Engineer: This site on a START-like domain-containing protein from Prevotellaceae mixes acidic side chains with exposed aromatic and aliphatic ones. How does a binder cover the greasy parts without stranding charges away from water? We have an 86-residue minibinder to work with.

The target sequence is: MEKNKVNIEHELRSKSAGFIWSMLSTPEGLAKWLSDEVRLNGDLFTFTWGNVWSDHEIRTSAVIDKKKFDYIRFRWCGEEYKDTYWELKMNKSDVTGDFVLMITDFAPEGEKDTVVDIWQANLSALRRATGL

The starting binder is: PITAEEFLREAERSPNPRARRFAAALREGLGSTPSEYFRLLRREASLDPGDEEVRPVAIRAIYLVFLGEFGFPESLVPRIRRAVFA

Here is the predicted structure of the unmutated complex.
């Protein structure tokens, strides 16, 4: 039973698999919506939040699996929850023909609704920055 | 050590009317669930984007409430802070 699992779906406004994939899987793409700065060394993504807000708010996430044009799965380094991950997955909708971004994350019960709200705020930024 | 309520009551005395209204809204929302308070913060912050006094009040309230009162992990609070202003 996956009681801590969080799932979010977001309909994307593009038919370009390449453009969508770049927004999910590259430092330049992720920096448009997910954090202020993103660096990639090997399979290790380093996310920086808030030069203006906090200069030392940095988190690192390792890519633990990916399949081009399908999904990229990460695990936060240093997390006490070794069996957790977060994932960005793109699926083509049979109903609309458009892609759907499916996000999987994990959070304890008291944090789940806030984590959903964080993702929805980030997705608003994705729409504003890229049209997706 | 100052509580979120004490901080916000002091912020309600700001000479800046936008900061006063913002602080009052945040104080009136104390006691909400974390999700309700996040949404309140995001909504109220959007009314005065870029106000130089509203932003510091919001940031201090985020830490006092989410870290201090809700006990959220330090690693999540910066993500909250970013998302409030996104």

Analyst: Every structure and binding effect here is a computed prediction, presumably a reasonable guess, but not a measurement.

Engineer: Take Y63→R, in binder helix 4. The tyrosine hydrogen-bonds to target E57.

Analyst: That is predicted to be beneficial, and it becomes the working design. R63 forms a salt bridge with E57, and the charge pairing probably outweighs its closeness to the target's positive R59.

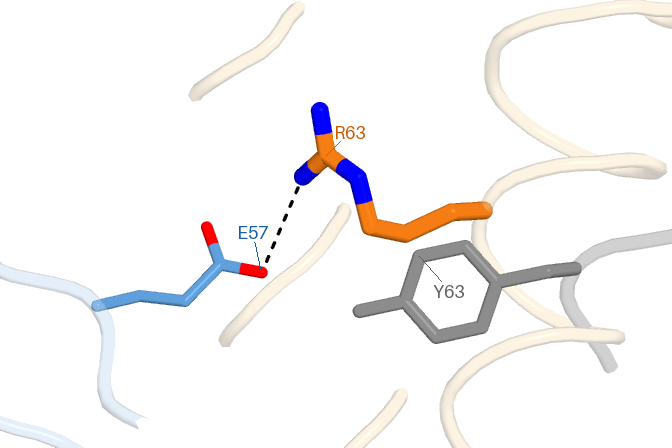
Y63→R beside target E57, with the old side chain in gray, the new one in orange and the target in blue. Only one of the repeated predictions is pictured each time, with dashes for its possible hydrogen bonds; the text follows the consensus of the predictions, so the two can differ.

Engineer: What about F85→L, in helix 5? The phenylalanine has no lasting contact with the target.

Analyst: It is predicted to be beneficial, so L85 joins R63 in the working design. Leucine has no consistent partner either, and the contacts don't explain the gain.

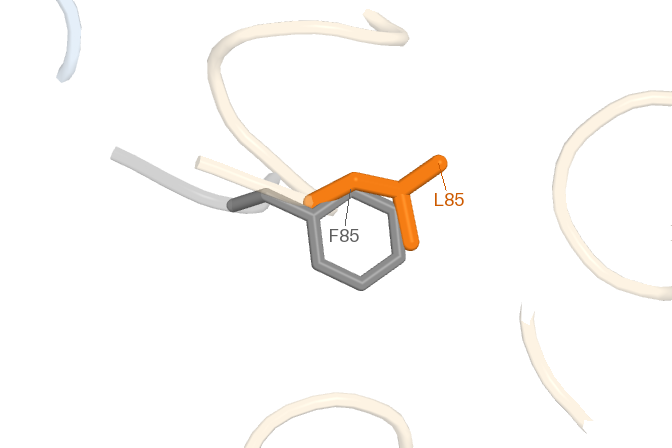
F85→L, with no target residue near enough to draw.

Engineer: L76, also in helix 5, rests against target P108 and V115. How does L76→E fare?

Analyst: It is predicted to be strongly deleterious, and leucine stays. No reliable binding mode emerges, plausibly because a carboxylate pays to shed water against those nonpolar residues.

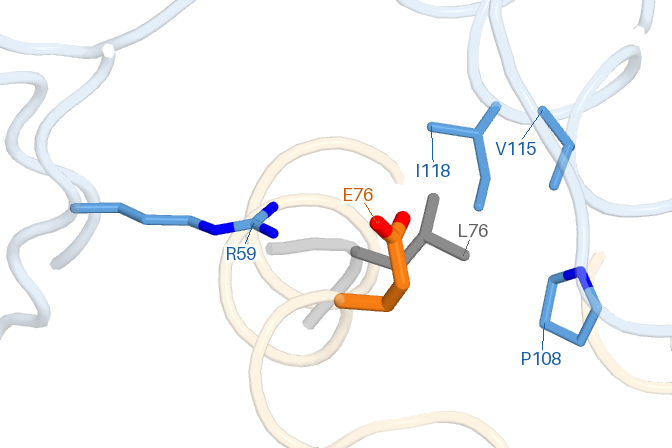
L76→E with target R59, P108, V115 and I118.

Engineer: And S35→E with P73→Y? S35 in helix 3 has a backbone hydrogen bond with target T114, and the loop residue P73 touches target Y81.

Analyst: The pair is predicted to be highly deleterious and is dropped. The binder's placement becomes uncertain. Glutamate may be repelled by nearby target D117, or the loop may need proline's rigidity, but this design can't separate the two.

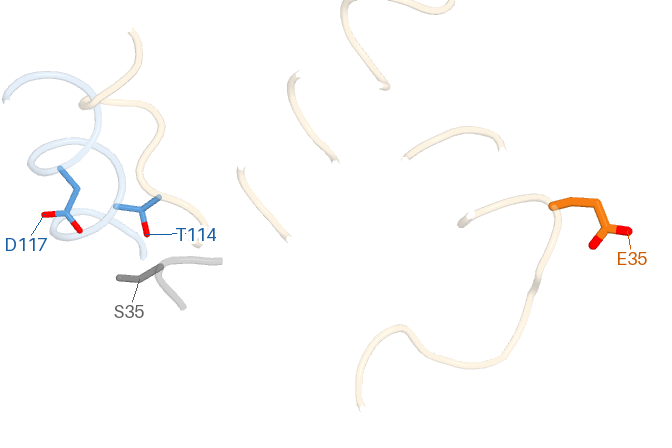
S35→E laid onto the earlier design's pose, with target T114 and D117.

Engineer: Consider E74→R with I80→L, both in helix 5. E74 has a salt bridge and a backbone hydrogen bond with target R59, while I80 lies against target I118.

Analyst: This is predicted to be deleterious, so the working design stands. The binder shifts, R74 pairs with target E57, and L80 still meets I118. Binder helix 3 loses contacts with target E111 and T114. The charge reversal could drive that shift, though neither mutation is tested alone.

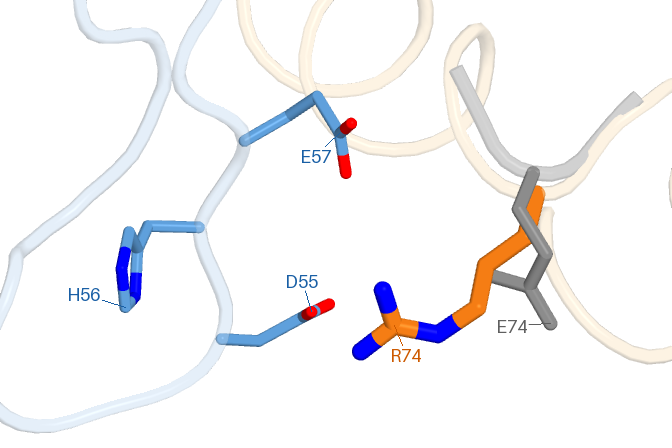
E74→R with target D55, H56 and E57, the old binder laid onto the new pose.

Engineer: F38 in helix 3 sits against target D117 and I118. What does F38→W do?

Analyst: It is predicted to be severely deleterious, so F38 remains. No convincing complex forms, which suggests that the larger indole fits poorly against this target helix.

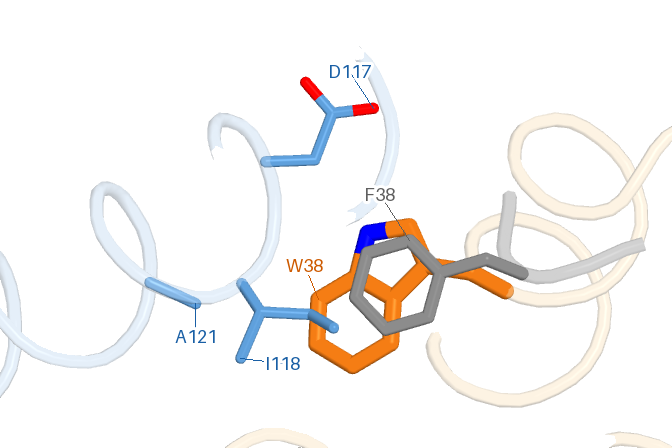
F38→W with target D117, I118 and A121.

Engineer: How about R42→K with R81→D? R42 in helix 3 touches target A121. R81 in helix 5 lies against target D55, pairing with its charge and hydrogen-bonding to its backbone.

Analyst: Together they are predicted to be strongly deleterious, and both arginines stay. The binder has no dependable position. I suspect repulsion between D81 and the target's aspartate, but the lysine may contribute.

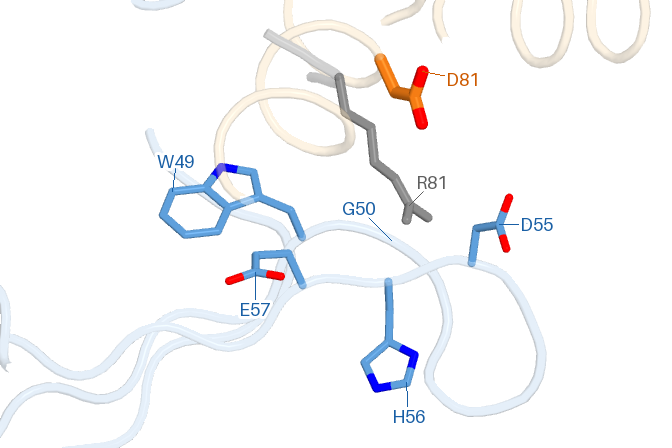
R81→D with target W49, D55, H56 and E57.

Engineer: F72, in the loop before helix 5, covers target P108, E111 and T114. What happens with F72→N?

Analyst: The prediction is highly deleterious, and the mutation is set aside. The bound arrangement is unresolved. A small amide probably can't replace the ring's broad nonpolar surface.

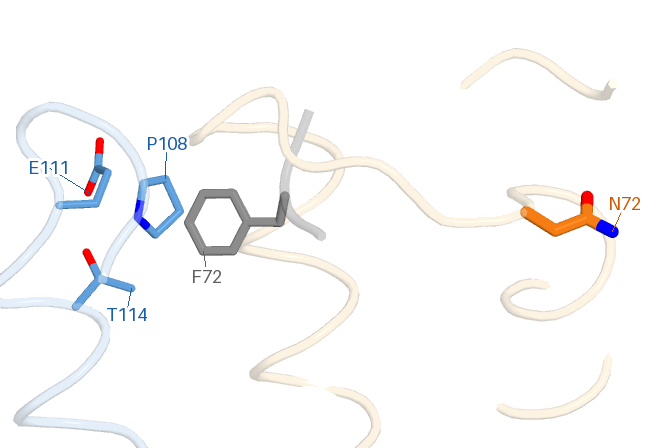
F72→N laid onto the earlier design's pose, with target P108, E111 and T114.

Engineer: Take R55→H with S75→P. Binder R55 in helix 4 has a salt bridge with target D55. S75 in helix 5 touches target W76 and hydrogen-bonds to target E79.

Analyst: This design is predicted to be severely deleterious and isn't kept. H55 has no stable partner, and P75 meets target R59 instead of serine's former neighbors. Either lost polar interaction could matter, as could proline's constraint on the backbone.

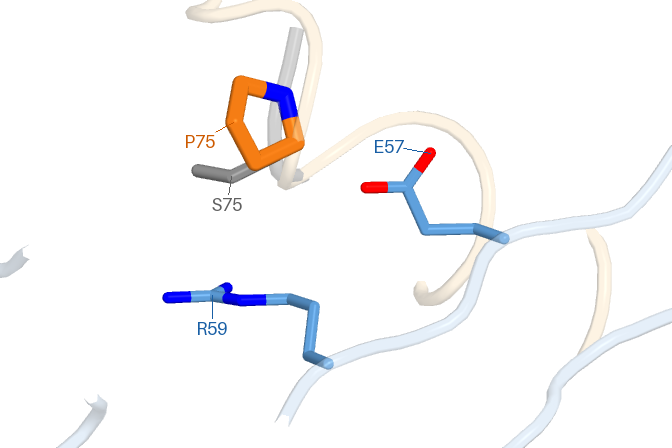
S75→P with target E57 and R59, the old binder laid onto the new pose.

Engineer: And A83→P? That alanine, late in helix 5, only grazes target I118, A121 and N122.

Analyst: It is predicted to be strongly deleterious, so alanine stays. The binder can't be placed reliably. Proline lacks the amide hydrogen that a helix uses, so it likely distorts this contact-rich segment.

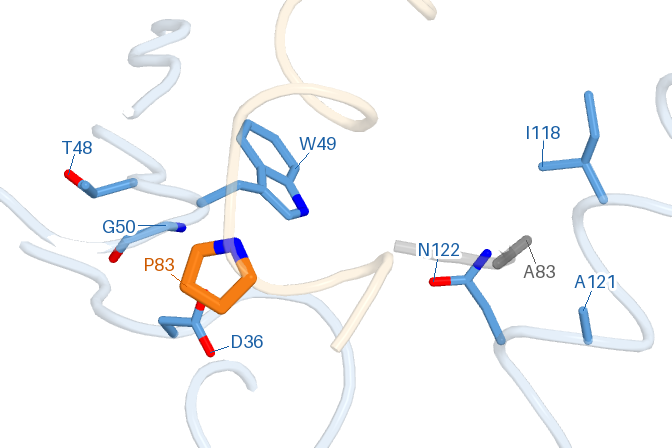
A83→P laid onto the earlier design's pose, with target residues including W49, I118, A121 and N122.

Engineer: What about F38→A, removing the ring that meets target D117 and I118?

Analyst: That is predicted to be highly deleterious and is discarded. No trustworthy pose appears. Since tryptophan also fares badly, the position seems to need something near phenylalanine's size and shape.

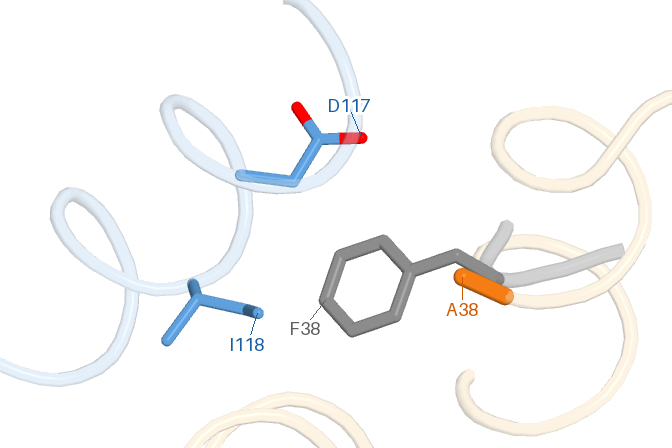
F38→A with target D117 and I118.

Engineer: Suppose S75→F comes with L76→M. The serine contacts target W76 and E79, and the leucine contacts target P108 and V115.

Analyst: The combination is predicted to be severely deleterious, and neither carries forward. The complex is poorly defined. Phenylalanine may crowd the site while losing serine's hydrogen bond, or flexible methionine may fit less snugly than leucine.

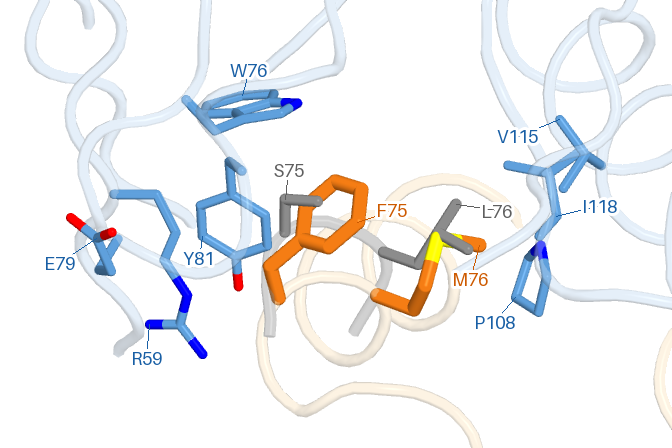
S75→F and L76→M with target residues including W76, E79, P108 and V115.

Engineer: And F38→M with R82→D? F38 leans on target D117 and I118. R82 in helix 5 lies along target L34, S35 and W49, hydrogen-bonds to the W33 backbone and pairs with D36.

Analyst: They are predicted to be strongly deleterious, leaving the working design unchanged. No clear binding mode remains. D82 could be repelled by target D36, but replacing the sensitive F38 might be enough by itself.

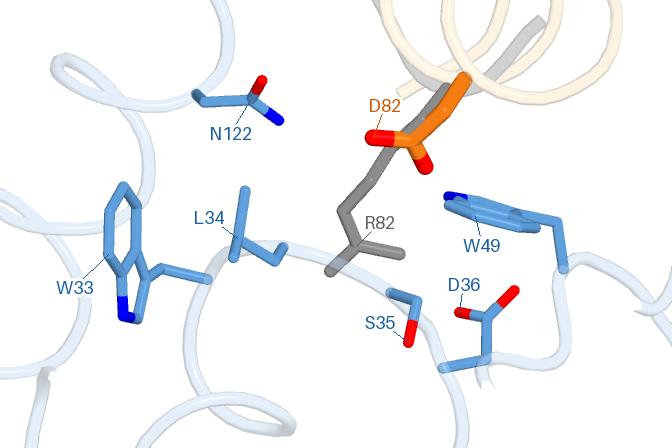
R82→D with target W33, L34, S35, D36 and W49.

Engineer: How does F72→R fare, where the ring covers target P108, E111 and T114?

Analyst: It is predicted to be highly deleterious, so F72 stays. Although arginine could in principle pair with E111, the binder finds no secure position. Taken with the asparagine result, this suggests that nonpolar coverage is what counts here.

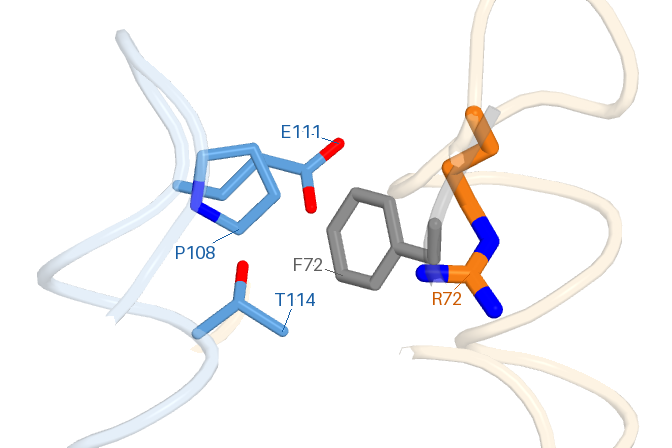
F72→R with target P108, E111 and T114.

Engineer: What of R82→N alone? The arginine has that salt bridge to target D36, plus contacts with W33, L34, S35 and W49.

Analyst: It is predicted to be roughly neutral, and the working design keeps R82. Asparagine still touches target W49 and hydrogen-bonds to the backbone of target L34. The salt bridge therefore looks dispensable when such contacts remain.

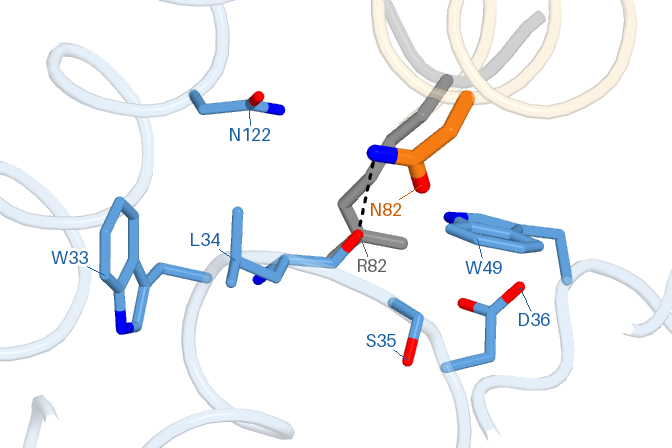
R82→N with target W33, L34, S35, D36 and W49.

Engineer: Consider R63→G with R79→I. R63 pairs with target E57 near target R59, and R79 in helix 5 pairs with target D105.

Analyst: This design is predicted to be severely deleterious and is dropped. Its pose is uncertain. Both mutations remove a partner for a target acid, and glycine may also loosen helix 4, so the blame can't be assigned.

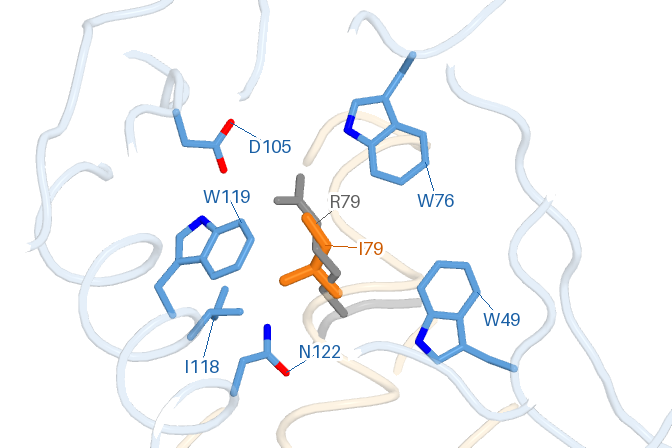
R79→I with target residues including W49, D105, I118 and W119.

Engineer: What about V77→I with P78→G, in helix 5? V77 just brushes target E57 and R59, while P78 presses on both and on target W49.

Analyst: The pair is predicted to be strongly beneficial, and both enter the working design. I77 rests on target E57, G78 makes a backbone hydrogen bond with target W49, and binder R79 now reaches target L34. Removing the proline ring may let the backbone approach W49, though this design alone can't divide the credit.

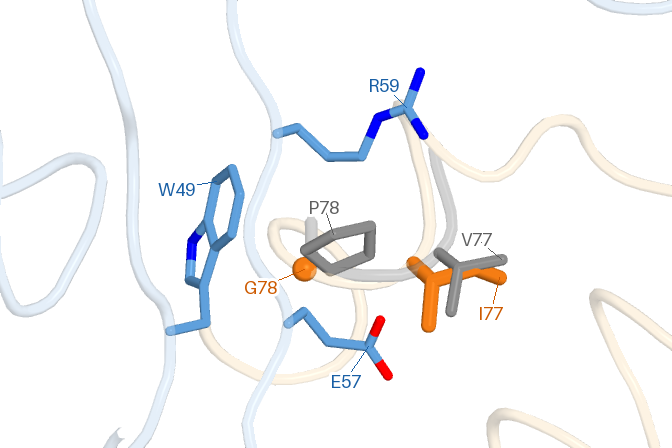
V77→I and P78→G with target W49, E57 and R59.

Engineer: And G78→P, keeping I77? The glycine has that backbone hydrogen bond to target W49.

Analyst: The reversal is predicted to be highly deleterious, so G78 stays. Proline touches target W49 and E57 without the hydrogen bond, and the binder's loop loses contacts with target P108 and Y81. This isolates glycine as important, probably because it permits the closer fit. What I77 adds remains unknown.

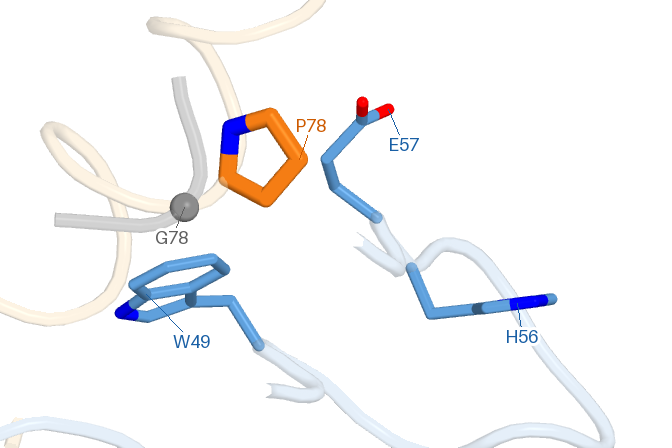
G78→P with target W49, H56 and E57.

Engineer: How about E69→L, in helix 4? The glutamate has no regular partner on the target.

Analyst: It is predicted to be about neutral and isn't adopted. Leucine makes no lasting contact either, so the position probably contributes little to the interface.

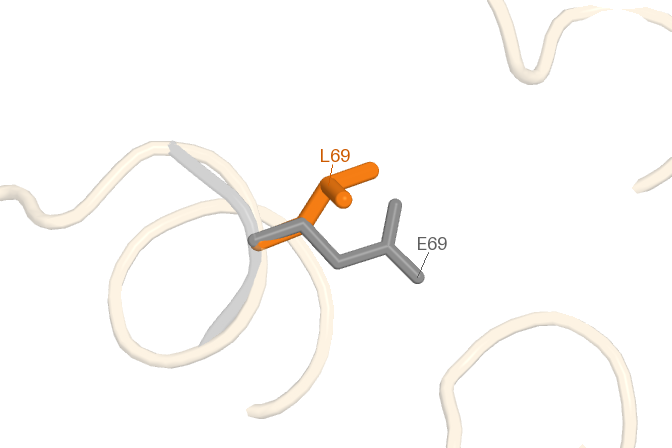
E69→L, with no target residue near enough to draw.

Engineer: Which design comes out best overall?

Analyst: The one carrying Y63→R, V77→I, P78→G and F85→L. It is predicted to be far better than the start, with a confidently modelled interface.

Its sequence is: PITAEEFLREAERSPNPRARRFAAALREGLGSTPSEYFRLLRREASLDPGDEEVRPVAIRAIRLVFLGEFGFPESLIGRIRRAVLA

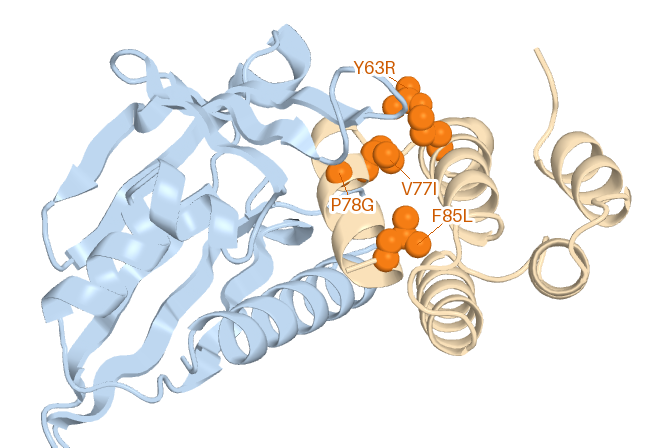
The whole final complex, with the target in pale blue, the binder in pale orange and the side chains that differ from the start as orange spheres.

Engineer: So what does this target want from a binder?

Analyst: The predictions favor well-fitted nonpolar side chains along the target's stretch from P108 to I118: phenylalanine at binder positions 38 and 72 and leucine at 76, with I80 alongside. At binder position 78 they favor glycine, whose backbone bonds to target W49.

Around these, they favor complementary charges. Binder R63 meets target E57, R79 meets target D105, R39 meets target D117 and E74 meets target R59, though of these only R63 is supported by a single mutation. Binder position 82 accepts arginine or asparagine, both of which touch target W49 and hydrogen-bond to the target's backbone.

They argue against resizing binder F38, putting polar or charged groups at 72 or an acid at 76, and placing proline at 78 or 83. Acids facing the target's own acids also look risky, although that evidence comes only from paired mutations.